A phenylalanine on one of the target's strands lies within the site we are considering, with an asparagine-bearing helix and loop nearby. The target is a GIY-YIG domain-containing protein from Peptoniphilaceae, and the binder is a 123-residue nanobody. None of these binders has been made or tested, so structures and outcomes alike are predictions.

Target sequence: MYYLYILECADKSLYTGITNDFSKRIKMHNNGKASKYTRARLPVNYVFMKKIDNKSDALKLEIKTKKLTRDDKLKLINSNENEINEILKKA

Starting nanobody: AVQLQASGGGFVQPGGSLRLSCAASGFTFTILTMGWFRQAPGKEREFVSAIRWSNGRTYYADSVKGRFTISRDNSKNTVYLQMNSLRAEDTATYYCAASHLNFITSLDEVDYWGQGTQVTVSS

Structure prediction before any mutation:
């Protein structure tokens, strides 16, 4: 079981990732152990989480989500399930 | 650990109103959604309403739109369900729910359940 997530960083920038353990992953980010991007912009918090059945699909959706503009990521964060699928279809 | 305490159930005549509340202890900002489900005897537990904690956006089952209003009090980590124009079909045990996901409309999306509070609508 995988999750596609978006973090809001301290500077309000958005970071996209995937994980199979979101509780562990947020701790790794906030301890500076996850990525250079978020380490420079602590603290970080989840603002989006979507459950994905398998790793292959999660990786594909991560790539699509990273290509989104900031405005489209903000729409994603505020969307219901059907709206999420529409946004990710266009990516 | 997150614990959810639901209250406010009771007996009411058709057309009446009730307000449910659900207070969260151990609340963390990794919880993105809170809401309400209900279960009538012999039926599956079903989605009623949810509120996204980050921005206050609300969602409703079609059967309750226009009659129920979900709201939150961030200072108390509490959600409320105002139930107006109650009908016999609204009789159920109501369960508070919380999730780490942005969207909860099915049971498998819920991470934490409160104990139920009974709502009975009868003449």
């Amino acid at each position: 079981m995988y999750y596609l997530y978006i973090l809001e960083c301290a500077d309000k920038s958005l970071y996209t990732g995937i994980t199979n353990d979101f509780s562990k992953r947020i701790k790794m980010h906030n301890n500076g152990k996850a990525s250079k991007y978020t380490r420079a912009r602590l603290p970080v918090n989840y603002v989006f989480m979507k459950k994905i059945d398998n790793k292959s699909d999660a990786l594909k959706l991560e790539i699509k989500t990273k290509k989104l503009t900031r405005d489209d990521k903000l729409k994603l964060i505020n969307s219901n399930e059907n709206e999420i699928n529409e946004i990710l279809k266009k990516a | 650990a997150v614990q959810l305490q639901a209250s406010g159930g009771g007996f009411v005549q058709p057309g009446g109103s009730l307000r449910l509340s659900c207070a969260a202890s151990g609340f963390t900002f990794t919880i993105l959604t809170m809401g309400w489900f209900r279960q009538a005897p012999g039926k599956e537990r079903e989605f009623v309403s949810a509120i996204r904690w980050s921005n206050g956006r609300t969602y409703y089952a079609d059967s309750v739109k226009g009659r129920f209003t979900i709201s939150r009090d961030n200072s108390k980590n509490t959600v409320y369900l105002q139930m107006n124009s109650l009908r016999a079909e609204d009789t159920a045990t109501y369960y508070c729910a919380a999730s780490h996901l942005n969207f909860i409309t099915s049971l498998d999306e819920v991470d934490y359940w409160g104990q139920g509070t009974q709502v009975t609508v009868s003449s």

Numbering is sequential along each chain and follows no antibody scheme. Each variant is built on, and compared with, the best design so far, which we call the parent sequence.

Does Y59H raise, lower or preserve binding to the target?

Prediction: It preserves binding. In the binder's CDR2, Tyr59 only grazes target Asn78 and Ser79, and histidine makes no lasting contact. Binder Arg57 loses its bonds to target Asn78 and Glu83, while binder Phe103 gains target Ile84. We keep tyrosine.

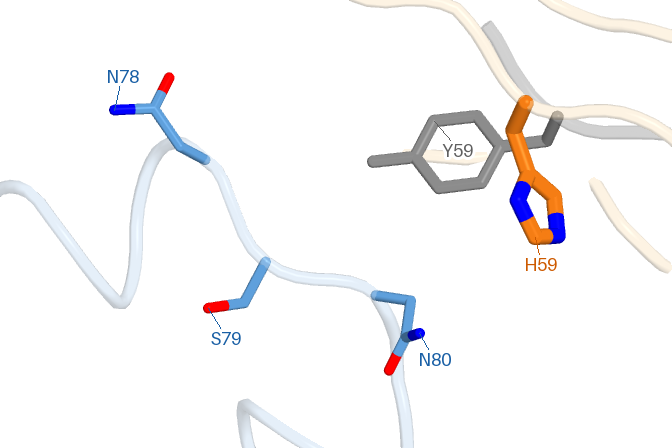
Y59H near target Asn78, Ser79 and Asn80, with the old side chain gray, the new one orange and target residues blue. In every panel, a dashed line is a polar contact in that particular model; the text counts only contacts that most of the models share.

Would H100L+F103L make this nanobody worse at binding, or better?

Prediction: Worse. In CDR3, His100 rests against target Phe22, and Phe103 against target Asn80. With two leucines, the binder cannot be placed reliably. Losing a flat ring may matter, but we cannot say at which position. The parent sequence stays.

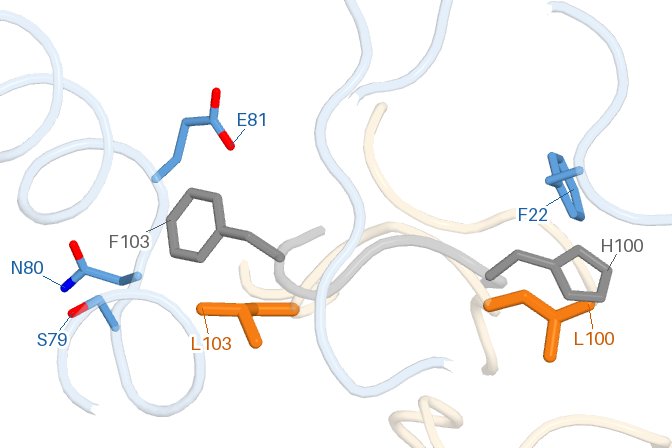
H100L+F103L with target Phe22, Asn80 and Glu81.

What affinity change should we expect from R52K+S54F?

Prediction: An increase. In CDR2, lysine keeps arginine's hydrogen bonds to the target backbone at Ile77, Asn78 and Ser79. Binder Ser54 has no steady partner, whereas phenylalanine reaches target Glu8, Val47 and Ile77. Covering hydrophobic surface plausibly helps, although the mutations come together and several other polar contacts rearrange. Both are carried forward.

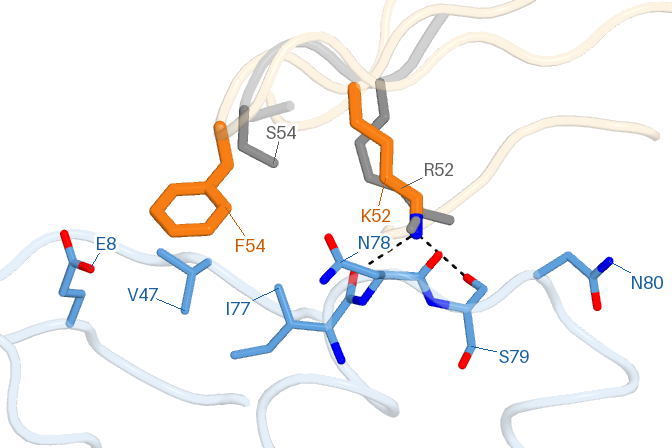
R52K+S54F with target Glu8, Val47, Ile77, Asn78 and Ser79.

Would you anticipate F29R binding less well than the parent sequence?

Prediction: No, better binding is anticipated. Phenylalanine and arginine at this CDR1 position both merely brush target Asn45, so the contacts do not explain the gain. Arg29 joins the parent sequence.

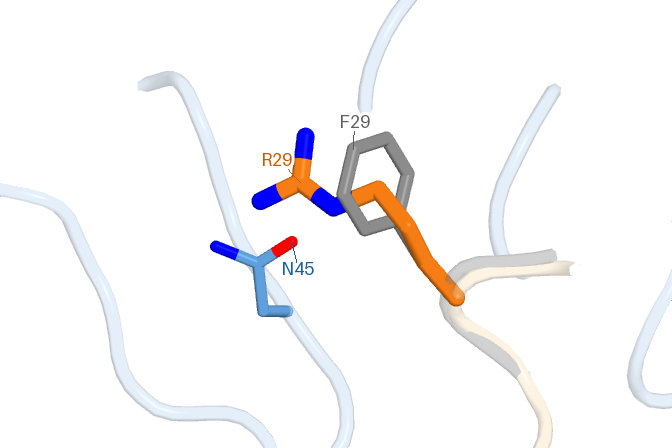
F29R beside target Asn45.

After T30G+F54Y, how well does the nanobody bind?

Prediction: Probably far less well. Binder Thr30, in CDR1, lies against target Phe22 and Tyr46, and binder Phe54 against target Val47 and Ile77. The variant has no dependable bound arrangement. Glycine removes a side chain and loosens the loop, while tyrosine brings a hydroxyl toward hydrophobic groups; either could be responsible. Neither is kept.

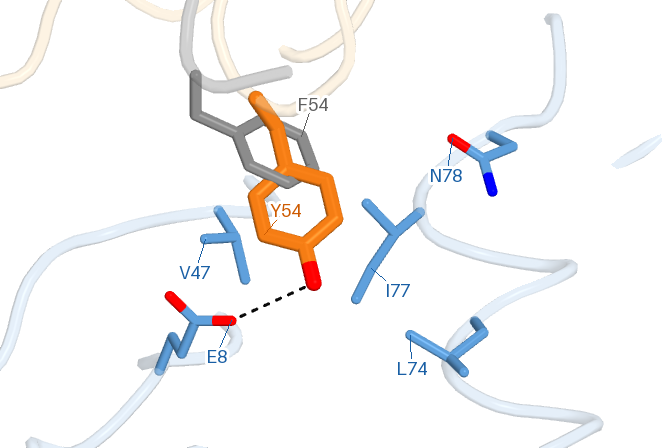
F54Y with target Val47, Leu74 and Ile77.

Should we prioritize N55W+N102T+F103T+E109D when choosing binders to make?

Prediction: Yes, computed binding rises. In CDR2, Trp55 exchanges a hydrogen bond to target Asn78 for packing against Ile77 and Asn78. In CDR3, Thr102 gives up target Ser79 and Ile84 but still touches target Phe48, keeps the backbone pairing with target Met49, and adds another hydrogen bond to that backbone. Binder Thr103 stays against target Asn80 and gains a hydrogen bond to Glu81.

Binder Glu109 sits near the like charge of target Glu81, whereas the shorter aspartate just skims target Lys51. New packing, new bonds and less repulsion may all contribute, and all four mutations go forward.

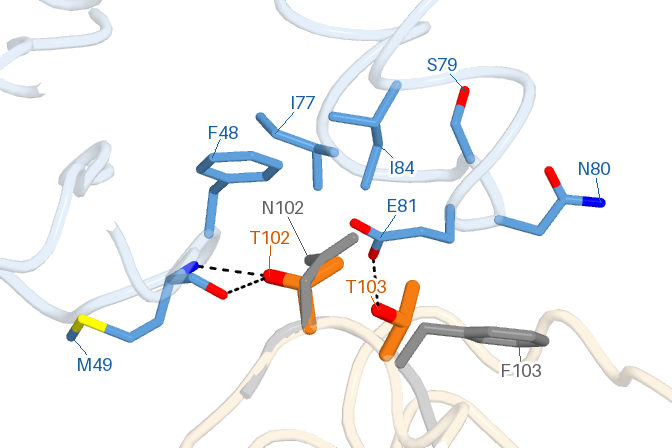
N102T+F103T with target Phe48, Met49, Asn80 and Glu81.

Is binding raised, lowered or preserved by R29T+T103H?

Prediction: Greatly lowered. Binder Arg29 by now rests on target Asn45 and bonds to the Tyr46 backbone, while threonine scarcely reaches Asn45. Binder His103 touches target Asn80 and Glu81 but lacks threonine's hydrogen bond. Either lost bond could matter, as could the loss of binder Asp108's bond to target Lys51. We discard the pair.

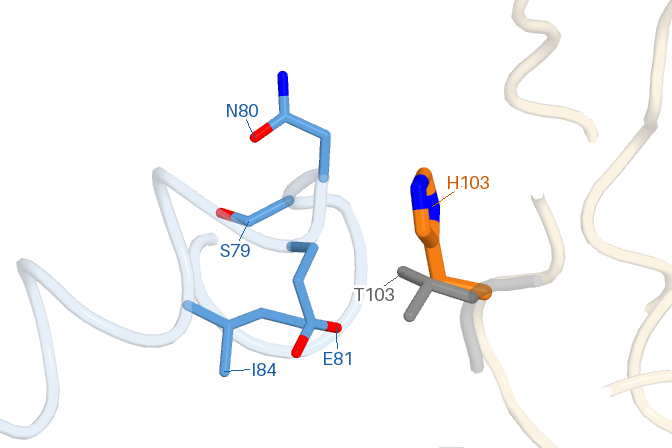
T103H with target Asn80, Glu81 and Ile84.

Hypothetically, would K52Q+R57E make binding worse or better?

Prediction: Much worse. Binder Lys52 bonds to the backbone of target Ser79, and binder Arg57 bonds to that of target Asn78 and forms a salt bridge with Glu83. No convincing complex emerges for the variant. Removing two positive charges and putting a negative one near target Glu83 is a likely cause. The parent sequence stands.

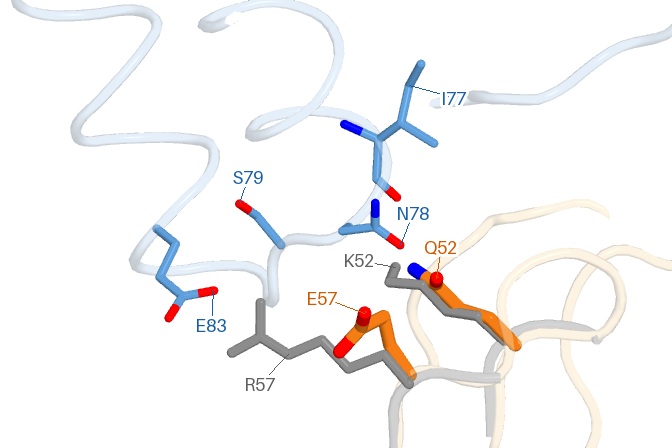
K52Q+R57E laid onto the parent sequence's pose, with target Ile77, Asn78, Ser79 and Glu83.

What is the expected affinity change for T102E?

Prediction: A large decrease. Binder Thr102 sits against target Phe48 and bonds twice to the Met49 backbone; with glutamate, the binder's placement becomes uncertain. A spot that accepts asparagine and threonine probably has little tolerance for a longer, charged side chain. Threonine stays.

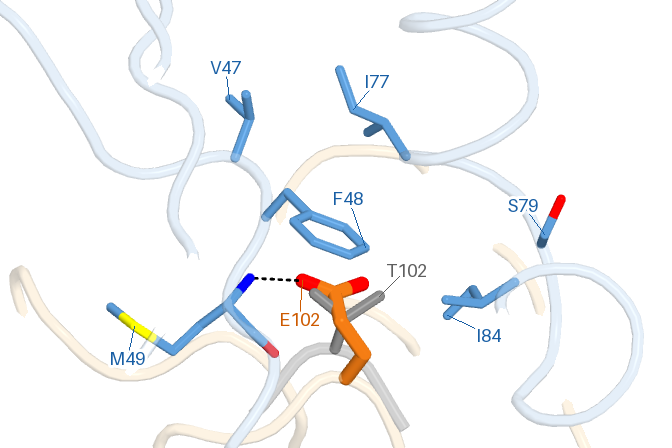
T102E with target Val47, Phe48, Met49 and Ile77.

Should we anticipate weaker binding from D108S?

Prediction: No, comparable binding is anticipated. This CDR3 residue bonds to target Lys51 through its own backbone, and serine does the same, which presumably explains the tolerance. The mutation is not adopted.

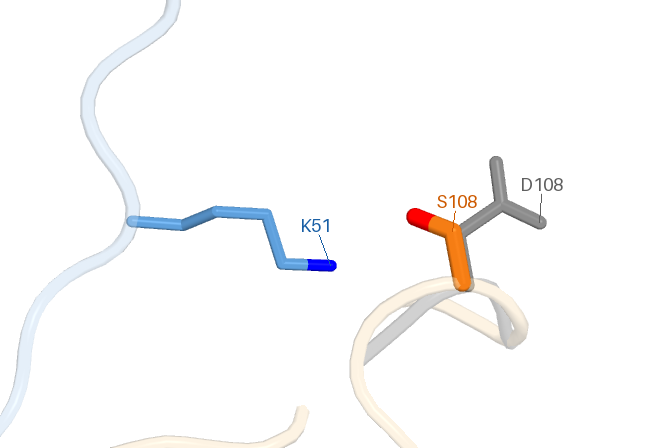
D108S beside target Lys51.

How well does the nanobody bind after Y59D+S106T?

Prediction: Probably better than before. Binder Tyr59 now bonds to the target backbone from Asn78 to Asn80, yet aspartate hardly touches Asn80. Neither residue at CDR3 position 106 holds a steady contact, and binder Leu32 loses target Tyr46. The contacts leave this gain unexplained, and both mutations enter the parent sequence.

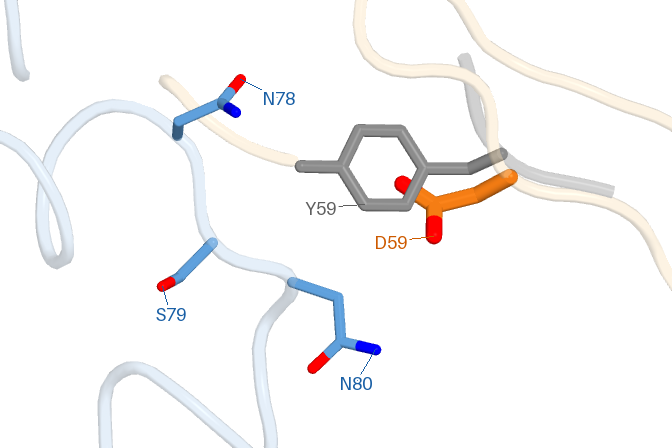
Y59D near target Asn78, Ser79 and Asn80.

Does R29K+K52H deserve priority among binders to make?

Prediction: No, modelled binding falls sharply. Binder Lys29 loses arginine's contact with target Asn45. Binder His52 only brushes target Val47 and Ile77, giving up lysine's bond to target Ser79, and binder Arg57 loses its bond to target Asn78. Histidine may lack the reach and charge that lysine and arginine share, though its effect is not isolated. We keep neither mutation.

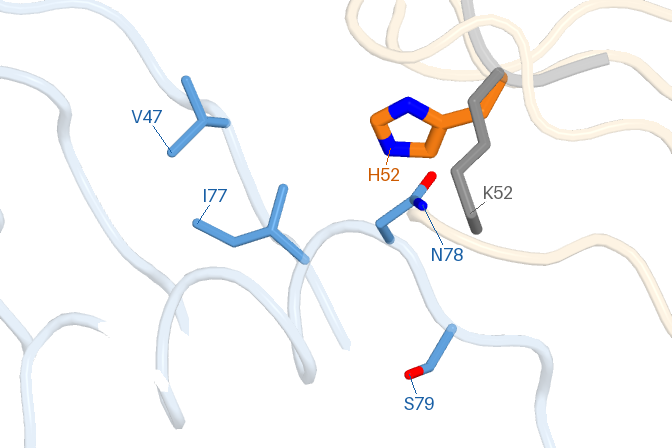
K52H with target Val47, Ile77, Asn78 and Ser79.

Does T103Q raise binding, lower it or preserve it?

Prediction: It lowers binding. Binder Gln103 leans on target Ile84, abandoning threonine's contact with target Asn80 and hydrogen bond to Glu81. A new salt bridge between binder Asp109 and target Lys51 apparently fails to compensate. Threonine's short side chain seems better placed for this loop, and it remains.

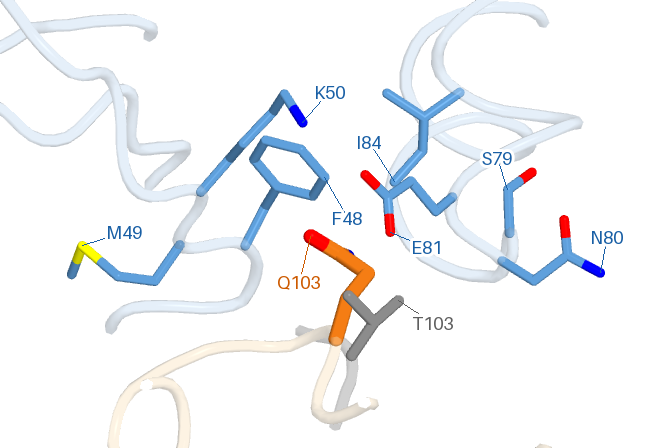
T103Q with target Asn80, Glu81 and Ile84.

Would R57S+L101Y leave us with a worse binder or a better one?

Prediction: A far worse one. Binder Ser57 barely reaches target Asn78, losing arginine's hydrogen bond there and its salt bridge to target Glu83. In CDR3, Leu101 fits against target Tyr3, Met49 and Lys51, but tyrosine misses Met49. Binder Asp108 also loses its bond to target Lys51. Either mutation may be costly, and both are dropped.

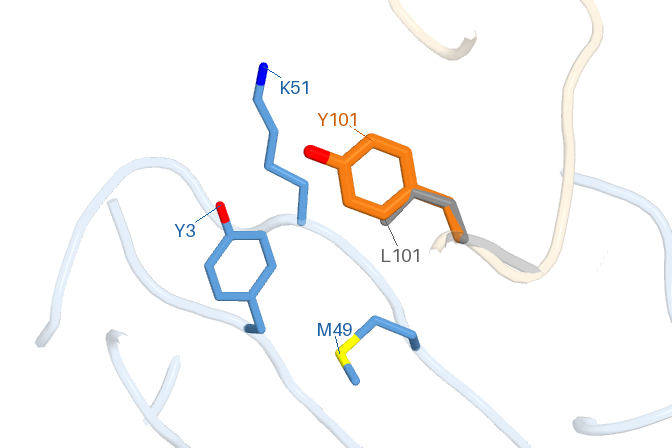
L101Y with target Tyr3, Met49 and Lys51.

What change in affinity do you expect from R29H+W55M?

Prediction: None to speak of. Binder His29 lets go of target Asn45, and binder Met55 touches target Asn78 where tryptophan covers Leu74 and Ile77. New contacts may offset this: binder Leu32 meets target Tyr46, and binder Phe54 meets target Glu8 and Val47. The parent sequence is unchanged.

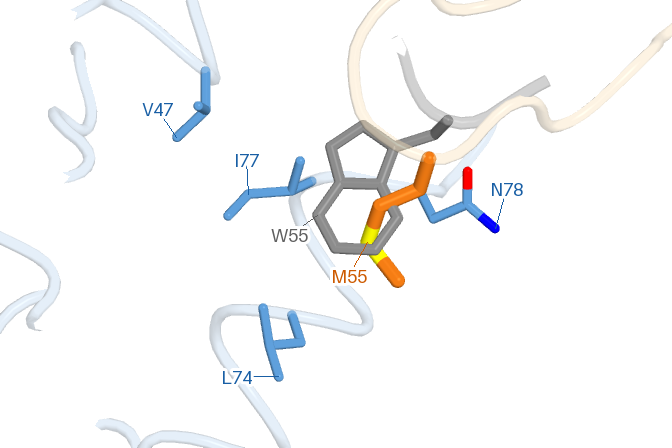
W55M with target Leu74, Ile77 and Asn78.

Would we anticipate W55P+L101Y binding less well than the parent sequence?

Prediction: Yes, much weaker binding is anticipated. Binder Pro55 trades target Leu74 and Ile77 for Asn78. Binder Tyr101 again misses target Met49, and the bond from binder Asp108 to target Lys51 again disappears. That repetition casts suspicion on the bulkier tyrosine, although proline could also distort CDR2. Neither is retained.

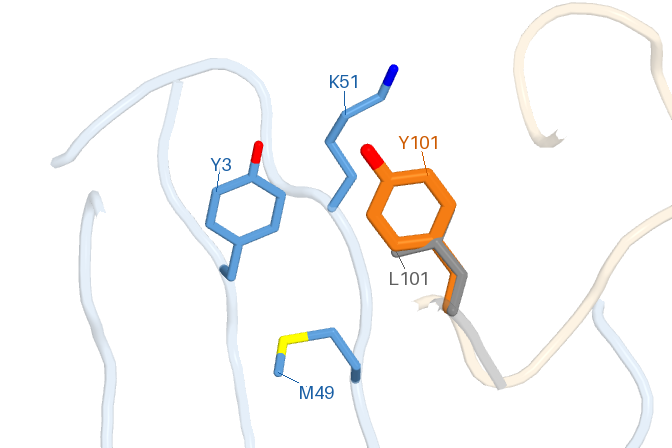
L101Y against target Tyr3, Met49 and Lys51.

The best design overall is therefore the one reached with Y59D+S106T. It carries F29R+R52K+S54F+N55W+Y59D+N102T+F103T+S106T+E109D, has a confidently modelled interface, and is predicted to bind far better than the starting nanobody.

Final sequence: AVQLQASGGGFVQPGGSLRLSCAASGFTRTILTMGWFRQAPGKEREFVSAIKWFWGRTDYADSVKGRFTISRDNSKNTVYLQMNSLRAEDTATYYCAASHLTTITTLDDVDYWGQGTQVTVSS

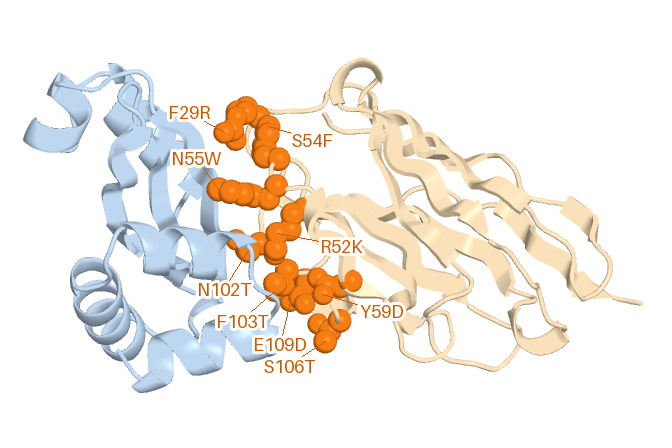
The final complex, with the target pale blue, the binder pale orange and side chains that differ from the start as orange spheres.

So what does this target want from a binder? In CDR3, the predictions favor His100 against target Phe22 and an aliphatic Leu101 against target Tyr3, Met49 and Lys51. Next come two small, neutral hydrogen bonders: Thr102 at target Phe48 and Met49, and Thr103 at target Asn80 and Glu81.

In CDR2, they favor long, positive side chains, with Lys52 reaching the backbone of target Ser79 and Arg57 pairing with target Glu83, along with hydrophobic residues at 54 and 55. In CDR1, Thr30 and Leu32 cover the target strand from Tyr46 to Phe48. Binder position 108 uses its backbone and tolerates serine.

The predictions argue most directly against glutamate at binder position 102 and glutamine at 103. On evidence from paired mutations only, they also discourage removing the positive charge at 52 or 57 and placing tyrosine at 101.